# Mutations at the interface of a minibinder and a zinc/iron-chelating domain-containing protein

The target is a zinc/iron-chelating domain-containing protein from Planctomycetota.

Target sequence: MKYDELEKLAEEKESENWDFRKFLKFHDELSEDELDKLVSKIASKYESEIECTSCGRCCKKLKPTLEQQDQQRLADRLEMTVVQLREQHLEYDESDDEPRWQMRDVPCPFQEDNKCTVYKDRPQDCRGYPYLHEPGFNGRTMGMIERTFTCPIVFNVMEELKEEVALDDDIEYDCW

Starting minibinder sequence: DRQERLIDRIQRLIDRIEEEKPRSKRIRRALRKIKRYFDDVRDNLGRLSRRRGERQLESIERMLRRLERRNRREQ

Structure prediction before any mutation:
């Protein structure tokens, strides 16, 4: 799937996904744990069908954050110091409440033919993204809608999740 | 600013419903859920386009007006 096709499809589904987010906040059909398990199951399905090493979309669009351990690991992999890594590849982002180091360049300089050249040593943020297996999915749905524009796994998970929970498209539906 | 006006109206609706002291557990629970949703949207307005933020606030206002009508019928 081309990047432009995903973004267009995500735009077409955005209003429906916001209705679904509202449904999840107000309906009690699934417990938090049941939702998390369902999301993880669906995510595993699409992770087996969509190869991230051939996708490369997040590497082209996003600036992952790097904790100190990420910086040391990546610096060692690249045979440089953490100071050199920061000078050559990172920036310190102070734009929100929690300042942190992140990759400076978009697209990421460590990709070749949509494959990460430092895959085993990638930052934890790259390893965890798009965060479909952690508990608390219902608290992350705003971010998940955003990620449907970049990650085809998230897009498909959201589409299948809506089918599994039999979403009514009526956001005005009174469930009280 | 339209977002600010929506936020003000929503807050006034919440205050008005609370002043009516709803006796129904169902209505009180719904109000708590709507208030949490309102807080979530407000805290994240910077991550939303202006149009999307307004749509979410308008949805909250509609839910509150419906809840207020239901509460008045049940009081």
């Amino acid at each position: 799937m081309k990047y432009d096709e995903l973004e267009k499809l995500a735009e077409e589904k955005e209003s429906e996904n916001w209705d679904f987010r509202k449904f999840l906040k107000f309906h009690d059909e699934l417990s938090e744990d049941e939702l998390d398990k369902l999301v993880s199951k669906i995510a595993s399905k699409y992770e087996s069908e969509i190869e991230c090493t051939s996708c490369g979309r997040c590497c082209k669009k996003l600036k992952p954050t790097l904790e100190q351990q990420d910086q040391q690991r990546l610096a060692d992999r690249l045979e440089m110091t953490v100071v050199q890594l920061r000078e050559q590849h990172l920036e310190y982002d102070e734009s929100d409440d929690e300042p942190r180091w992140q990759m400076r360049d978009v697209p990421c300089p460590f990709q070749e033919d949509n494959k990460c050249t430092v895959y085993k040593d990638r930052p934890q943020d790259c390893r965890g993204y798009p965060y479909l297996h952690e508990p608390g999915f219902n608290g992350r749905t705003m971010g998940m809608i955003e990620r449907t524009f970049t990650c085809p796994i998230v897009f498909n998970v959201m589409e299948e999740l809506k089918e599994e929970v039999a979403l009514d498209d009526d956001i005005e539906y009174d469930c009280w | 600013d339209r977002q600010e006006r929506l936020i003000d109206r929503i807050q006034r609706l919440i205050d008005r419903i609370e002043e009516e002291k709803p006796r129904s557990k169902r209505i009180r629970r719904a109000l708590r859920k709507i208030k949490r949703y309102f807080d979530d949207v407000r805290d994240n307005l910077g991550r939303l386009s202006r149009r999307r933020g307004e749509r979410q606030l308008e949805s909250i206002e509609r839910m509150l007006r419906r809840l207020e009508r239901r509460n008045r019928r049940e009081q």

All structures and binding outcomes described here are computed predictions, and none comes from measurement.

## R52I

In comparison to the starting sequence, the binder carrying R52I shows a gain in predicted affinity. Arg52, on the binder's third helix, hydrogen bonds to target Ser15 and lies against Trp18, whereas isoleucine packs against both. Binder Arg55 now bonds to target Ser15 and Asp19, and farther away binder Ile34 reaches target Cys175 while binder Met63 leaves target Lys22. A hydrophobic side chain probably suits the tryptophan ring better than a charged one. This design becomes the parent sequence.

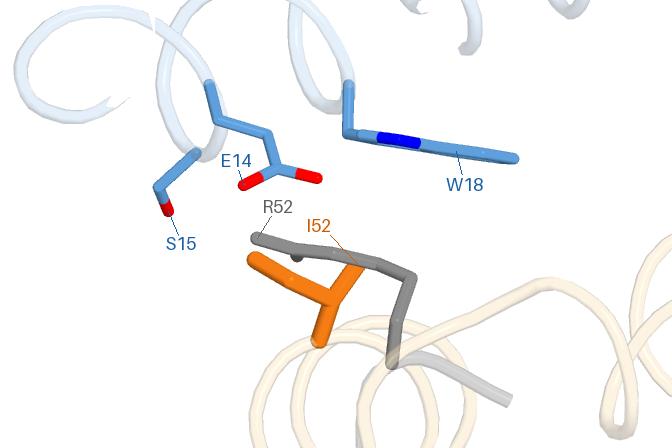
R52I, with the old side chain in gray, the new one in orange and target Glu14, Ser15 and Trp18 in blue. In every panel, a dashed line is a polar contact in that particular model; some don't hold up in repeat predictions, and the text doesn't count them.

## R66K

The R66K change is neutral for predicted binding. Arg66, farther along the binder's third helix, rests on target Trp176, while lysine instead forms a salt bridge with target Asp174. The two interactions may be of similar worth, and the parent sequence is kept.

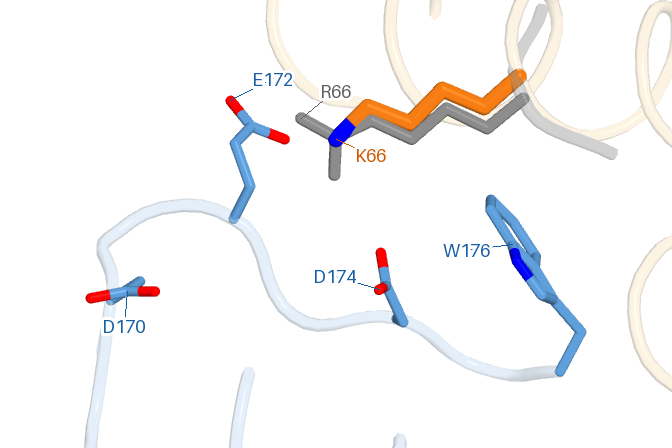
R66K beside target Asp170, Glu172, Asp174 and Trp176.

## K33R+Q56F

The K33R+Q56F variant looks, as modelled, like a far worse binder than the parent sequence. In the parent, Lys33 on the second helix lies against target Phe26, hydrogen bonds to its backbone and pairs with target Asp28. Binder Gln56 touches target Trp18 and hydrogen bonds to Asp19. The variant cannot be placed reliably on the target, so its contacts are unknown and neither mutation can be singled out. Both are dropped.

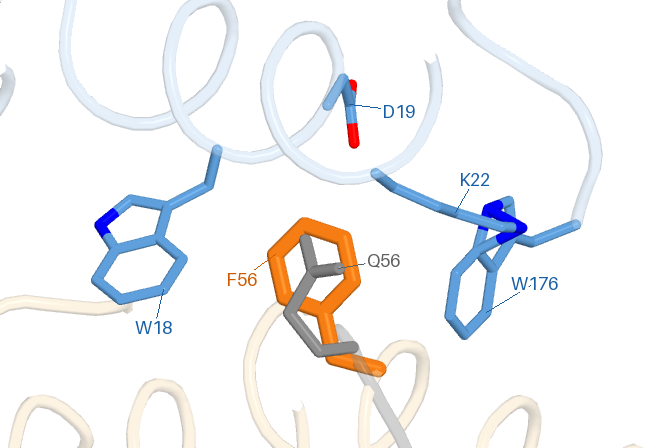
Q56F beside target Trp18, Asp19, Lys22 and Trp176.

## K33N

The predicted grip of the K33N variant on the target loosens sharply. Again no dependable binding arrangement emerges, this time after a single mutation. Asparagine is shorter than lysine and uncharged, so it presumably cannot lie along target Phe26, reach its backbone and complement Asp28 all at once. The binder keeps Lys33.

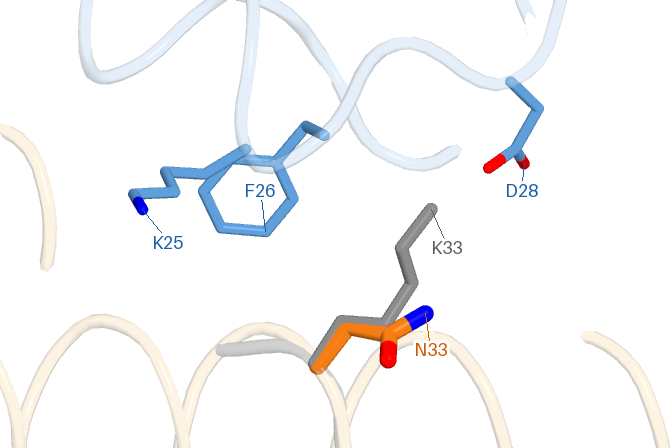
K33N laid onto the parent's pose, with target Lys25, Phe26 and Asp28.

## V41I

With V41I, binding to the target rises greatly, according to the model. Val41, on the binder's second helix, has no consistent contact with the target, but isoleucine reaches target Trp18. The extra carbon probably fills a gap beside the ring, complementing the packing supplied by the binder's loop and third helix. The mutation joins R52I in the parent sequence.

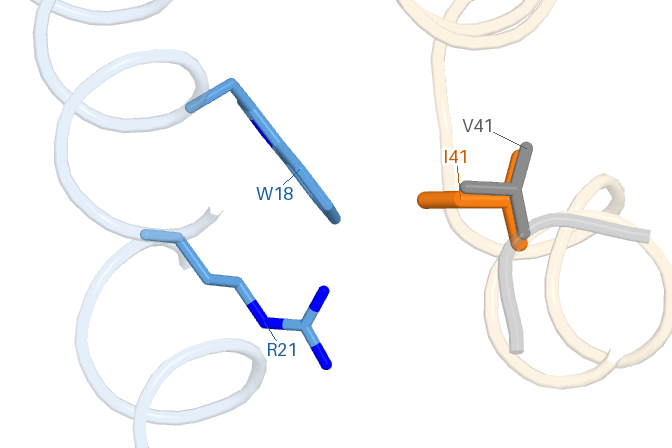
V41I beside target Trp18 and Arg21.

## N44D

In comparison to the parent sequence, the binder carrying N44D shows a large loss of predicted affinity. Both side chains sit against target Met142, but binder Ile41, a helical turn away, loses target Trp18, and binder Arg55 loses its hydrogen bond to target Ser15. Aspartate has nearly the shape of asparagine, so charge is the likelier cause, perhaps through repulsion from target Glu146 or the cost of partial burial. The binder keeps Asn44.

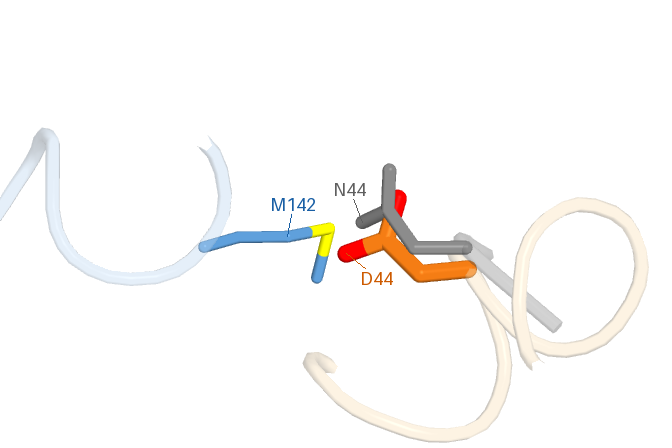
N44D beside target Met142.

## R29M+L48A

The R29M+L48A change is predicted to be neutral for binding. On the binder's second helix, methionine gives up the salt bridge from Arg29 to target Asp28 and finds no lasting contact of its own. In the binder's loop, alanine still touches target Trp18, as Leu48 does. Neither that salt bridge nor the bulk of leucine seems essential, although opposing effects could cancel. The parent sequence stands.

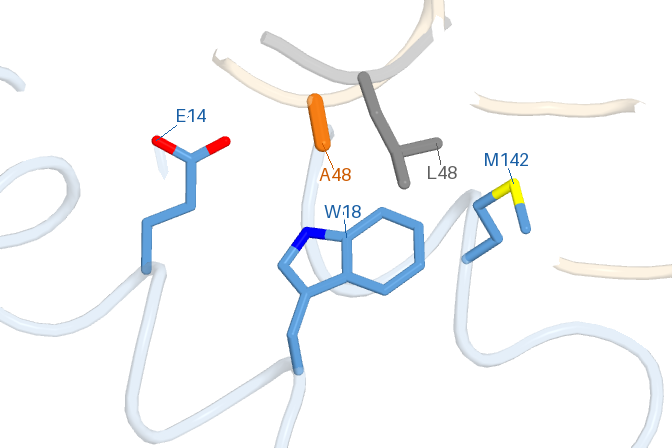
L48A beside target Glu14, Trp18 and Met142.

## R55Y+Q56V

The R55Y+Q56V variant looks like a better binder than the parent sequence in the prediction. Binder Arg55 hydrogen bonds to target Ser15 and forms a salt bridge with Asp19, whereas tyrosine lies across both and hydrogen bonds to Asp19. At position 56, valine keeps glutamine's contact with target Trp18. Binder Arg51 gains a salt bridge to target Glu14 and binder Met63 returns to target Lys22, while binder Ile52 leaves target Ser15.

A less polar face on the third helix may cover the target better while retaining a bond to Asp19, but the contributions of the two mutations cannot be separated. Both enter the parent sequence.

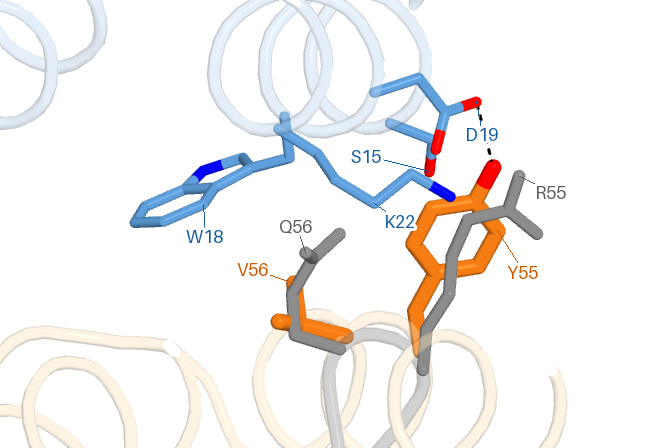
R55Y+Q56V beside target Ser15, Trp18, Asp19 and Lys22.

## S59G

The modelled grip of the S59G variant neither tightens nor loosens. Ser59, on the binder's third helix, hydrogen bonds to target Lys22, which glycine only grazes. A bond to a flexible lysine may be worth little because water can readily replace it. The parent sequence is unchanged.

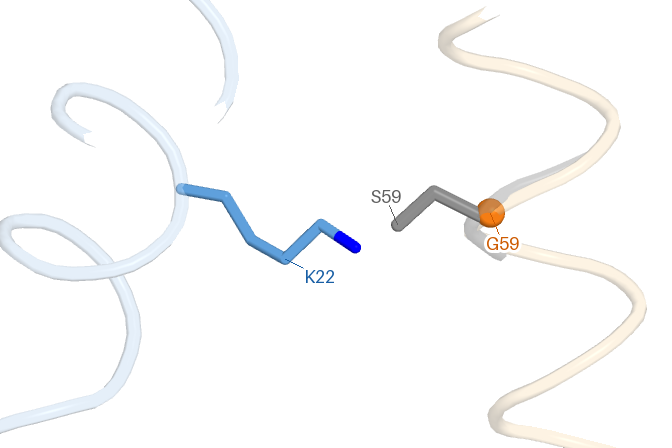
S59G beside target Lys22.

## V56L

With V56L, computed binding to the target holds steady. Leucine packs against target Trp18 just as valine does, while binder Tyr37 loses touch with target Lys25. Either aliphatic side chain appears to cover this part of the ring adequately, with no net return on the extra carbon. The binder keeps Val56.

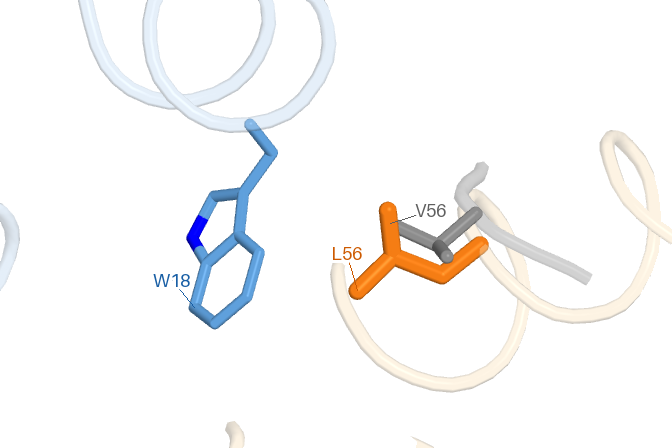
V56L beside target Trp18.

## I52K

In comparison to the parent sequence, the binder carrying I52K shows a steep loss of predicted affinity. Binder Ile52 lies against target Glu14 and Trp18. Lysine keeps the first contact and hydrogen bonds to target Ser15, but it leaves Trp18, and binder Arg51 loses its salt bridge to target Glu14. The original arginine is also positive yet does reach the tryptophan, so lost packing may matter here as well as charge. The mutation is discarded.

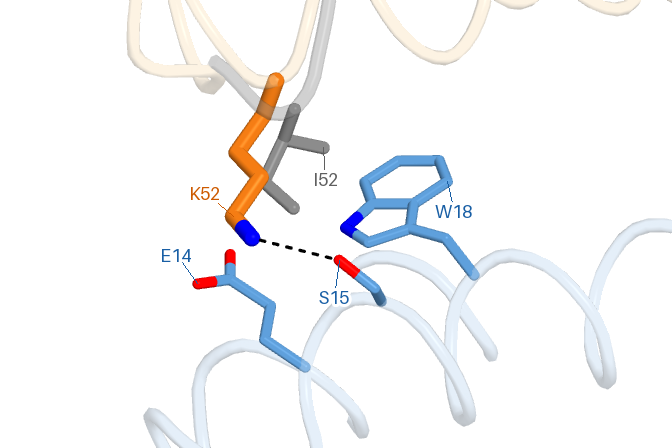
I52K beside target Glu14, Ser15 and Trp18.

## R26N+L67H

The R26N+L67H change hurts predicted binding severely. In the parent, Arg26 on the second helix and Leu67 on the third both press on the target's terminal Trp176, and the arginine also hydrogen bonds to its backbone. The variant yields no trustworthy complex. A short asparagine and a more polar histidine may together dismantle the seat for this tryptophan, though either could be responsible alone. Neither is carried forward.

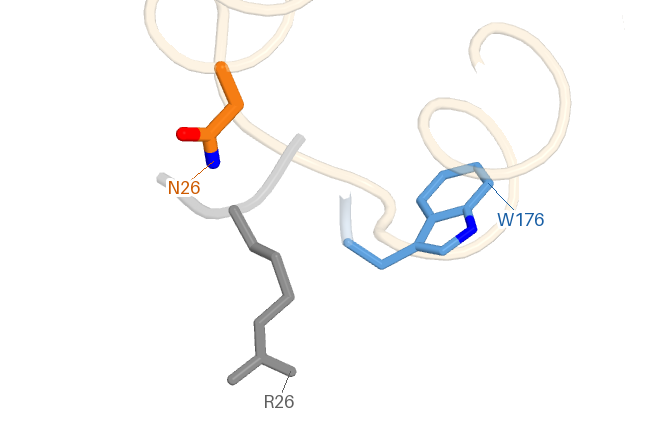
R26N laid onto the parent's pose, with target Trp176.

## I41R+R66Y

The I41R+R66Y variant is predicted to be a far worse binder than the parent sequence. Binder Ile41 sits against target Trp18, whereas binder Arg66 only brushes target Trp176. The variant's placement is too uncertain to show new contacts. A long, charged side chain at the apparently snug position 41 is the more plausible cause, but this pair alone cannot establish that. The parent sequence is retained.

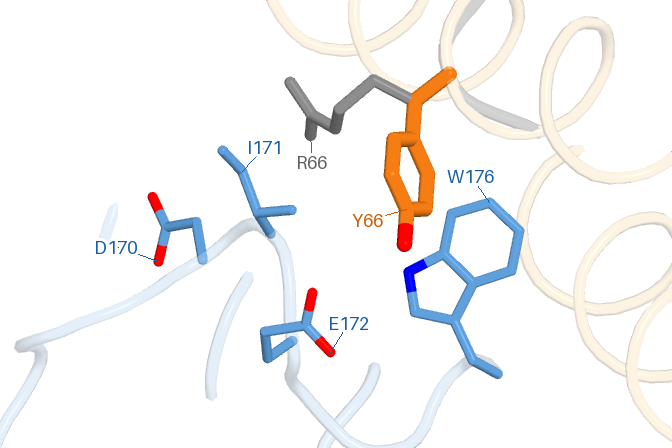
R66Y laid onto the parent's pose, with target Asp170, Ile171, Glu172 and Trp176.

## I34L

The grip of the I34L variant on the target is expected neither to tighten nor to loosen. Ile34, on the binder's second helix, contacts target Phe26, and leucine contacts both Phe26 and Trp176. The two isomers probably supply much the same hydrophobic surface, and the added contact brings no evident benefit. The binder keeps Ile34.

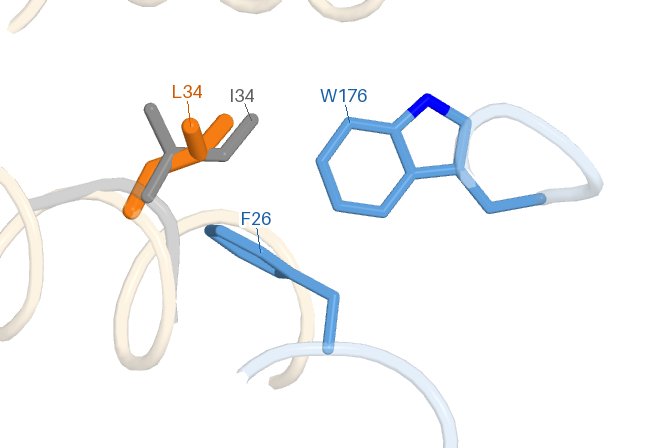
I34L beside target Phe26 and Trp176.

## Y37K+R47Q

With Y37K+R47Q, binding drops sharply, according to the model. Both positions lie on the binder's second helix, where Tyr37 spans target Lys22, Lys25 and Phe26. Binder Arg47 rests on target Met142 and pairs with Glu146. No reliable arrangement is found for the variant. Lysine would put a positive charge near the target's lysines in place of a broad ring, and glutamine cannot form the salt bridge, so either could explain the loss. Both are dropped.

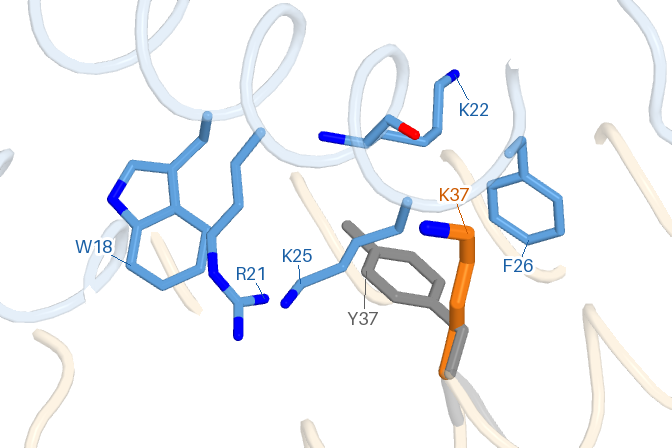
Y37K laid onto the parent's pose, with target Trp18, Arg21, Lys22, Lys25 and Phe26.

## I7L+I52M

In comparison to the parent sequence, the binder carrying I7L+I52M shows essentially no change in predicted affinity. Position 7, on the first helix, has no persistent target contact with either side chain. Binder Met52 keeps the packing against target Glu14 and Trp18 and adds Ser15, while binder Ser59 loses its bond to target Lys22. This fits a preference at position 52 for an uncharged side chain that reaches the tryptophan. The parent sequence stands.

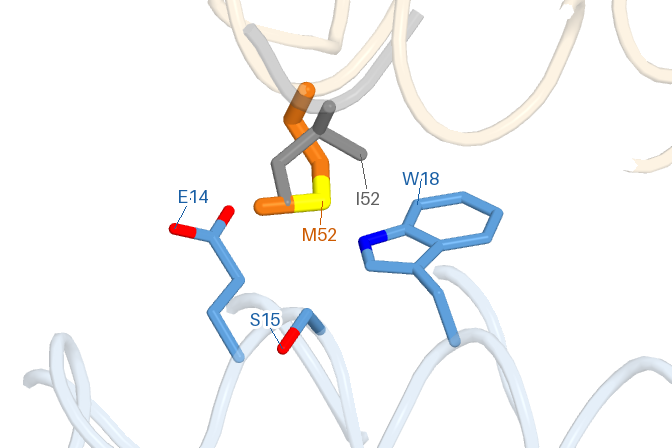
I52M beside target Glu14, Ser15 and Trp18.

## R66Y

The R66Y change alone is neutral for modelled binding. Tyrosine settles against target Trp176, which arginine scarcely reaches, but binder Arg70 loses its contact with that residue, so one interaction may simply replace another. This tolerance points to I41R as the main cause of the loss with I41R+R66Y. The binder keeps Arg66.

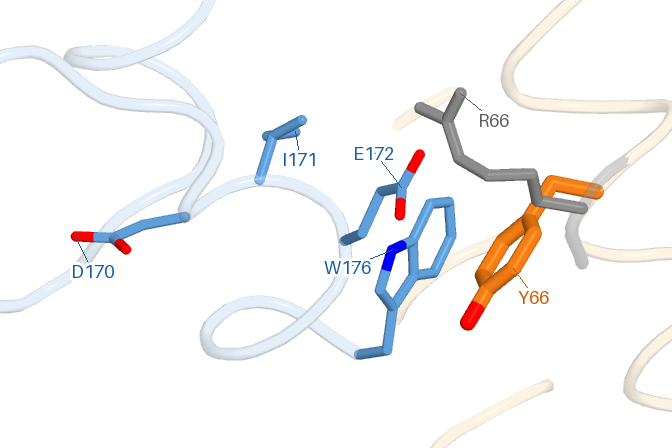
R66Y beside target Asp170, Ile171, Glu172 and Trp176.

## I34F+Y55R

The I34F+Y55R variant looks, as modelled, like a worse binder than the parent sequence. Binder Phe34 touches target Trp176 as well as Phe26. Binder Arg55 stays against target Ser15 but trades tyrosine's packing and hydrogen bond at Asp19 for a salt bridge. Binder Ile52 regains target Ser15, while binder Lys33 and Arg51 lose their respective bonds to the target's Phe26 backbone and Glu14. Phenylalanine may disturb the adjacent lysine, or the tyrosine ring may be missed, and the two effects are not separated. Neither mutation is kept.

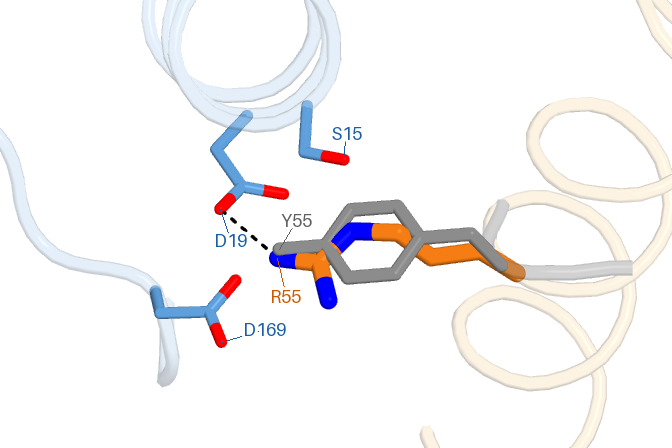
Y55R beside target Ser15, Asp19 and Asp169.

## V41I+R52I+R55Y+Q56V

The best design overall carries V41I+R52I+R55Y+Q56V. It is predicted to bind far better than the starting sequence, and its interface is modelled with confidence.

Final sequence: DRQERLIDRIQRLIDRIEEEKPRSKRIRRALRKIKRYFDDIRDNLGRLSRRIGEYVLESIERMLRRLERRNRREQ

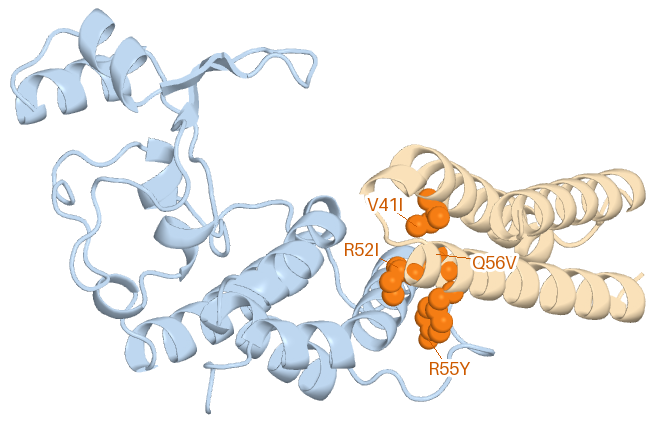
The whole final complex, with the target in pale blue, the binder in pale orange and side chains that differ from the start as orange spheres.

The predictions favor, above all, a hydrophobic surround for target Trp18. Isoleucine at binder position 41 gives the largest predicted gain, while isoleucine or methionine serves at 52 and valine or leucine at 56. Tyrosine at 55, across target Ser15 and Asp19, is favored in combination with binder Val56.

Around target Phe26, the predictions favor binder Lys33 and an aliphatic residue at 34, and beside target Met142 they prefer neutral asparagine to aspartate at binder position 44. They also support keeping binder Tyr37 and Arg47, along with binder Arg26 and Leu67 around target Trp176, although that evidence comes only from paired mutations. Binder positions 29, 48, 59 and 66 tolerate the substitutions tried.

The changes to avoid are a positive charge at 52 and probably at 41, a negative charge at 44, and a short, neutral replacement for binder Lys33. An added contact is not enough by itself, since new packing against target Trp176 brings no predicted gain, whereas each improvement places a hydrophobic side chain against target Trp18.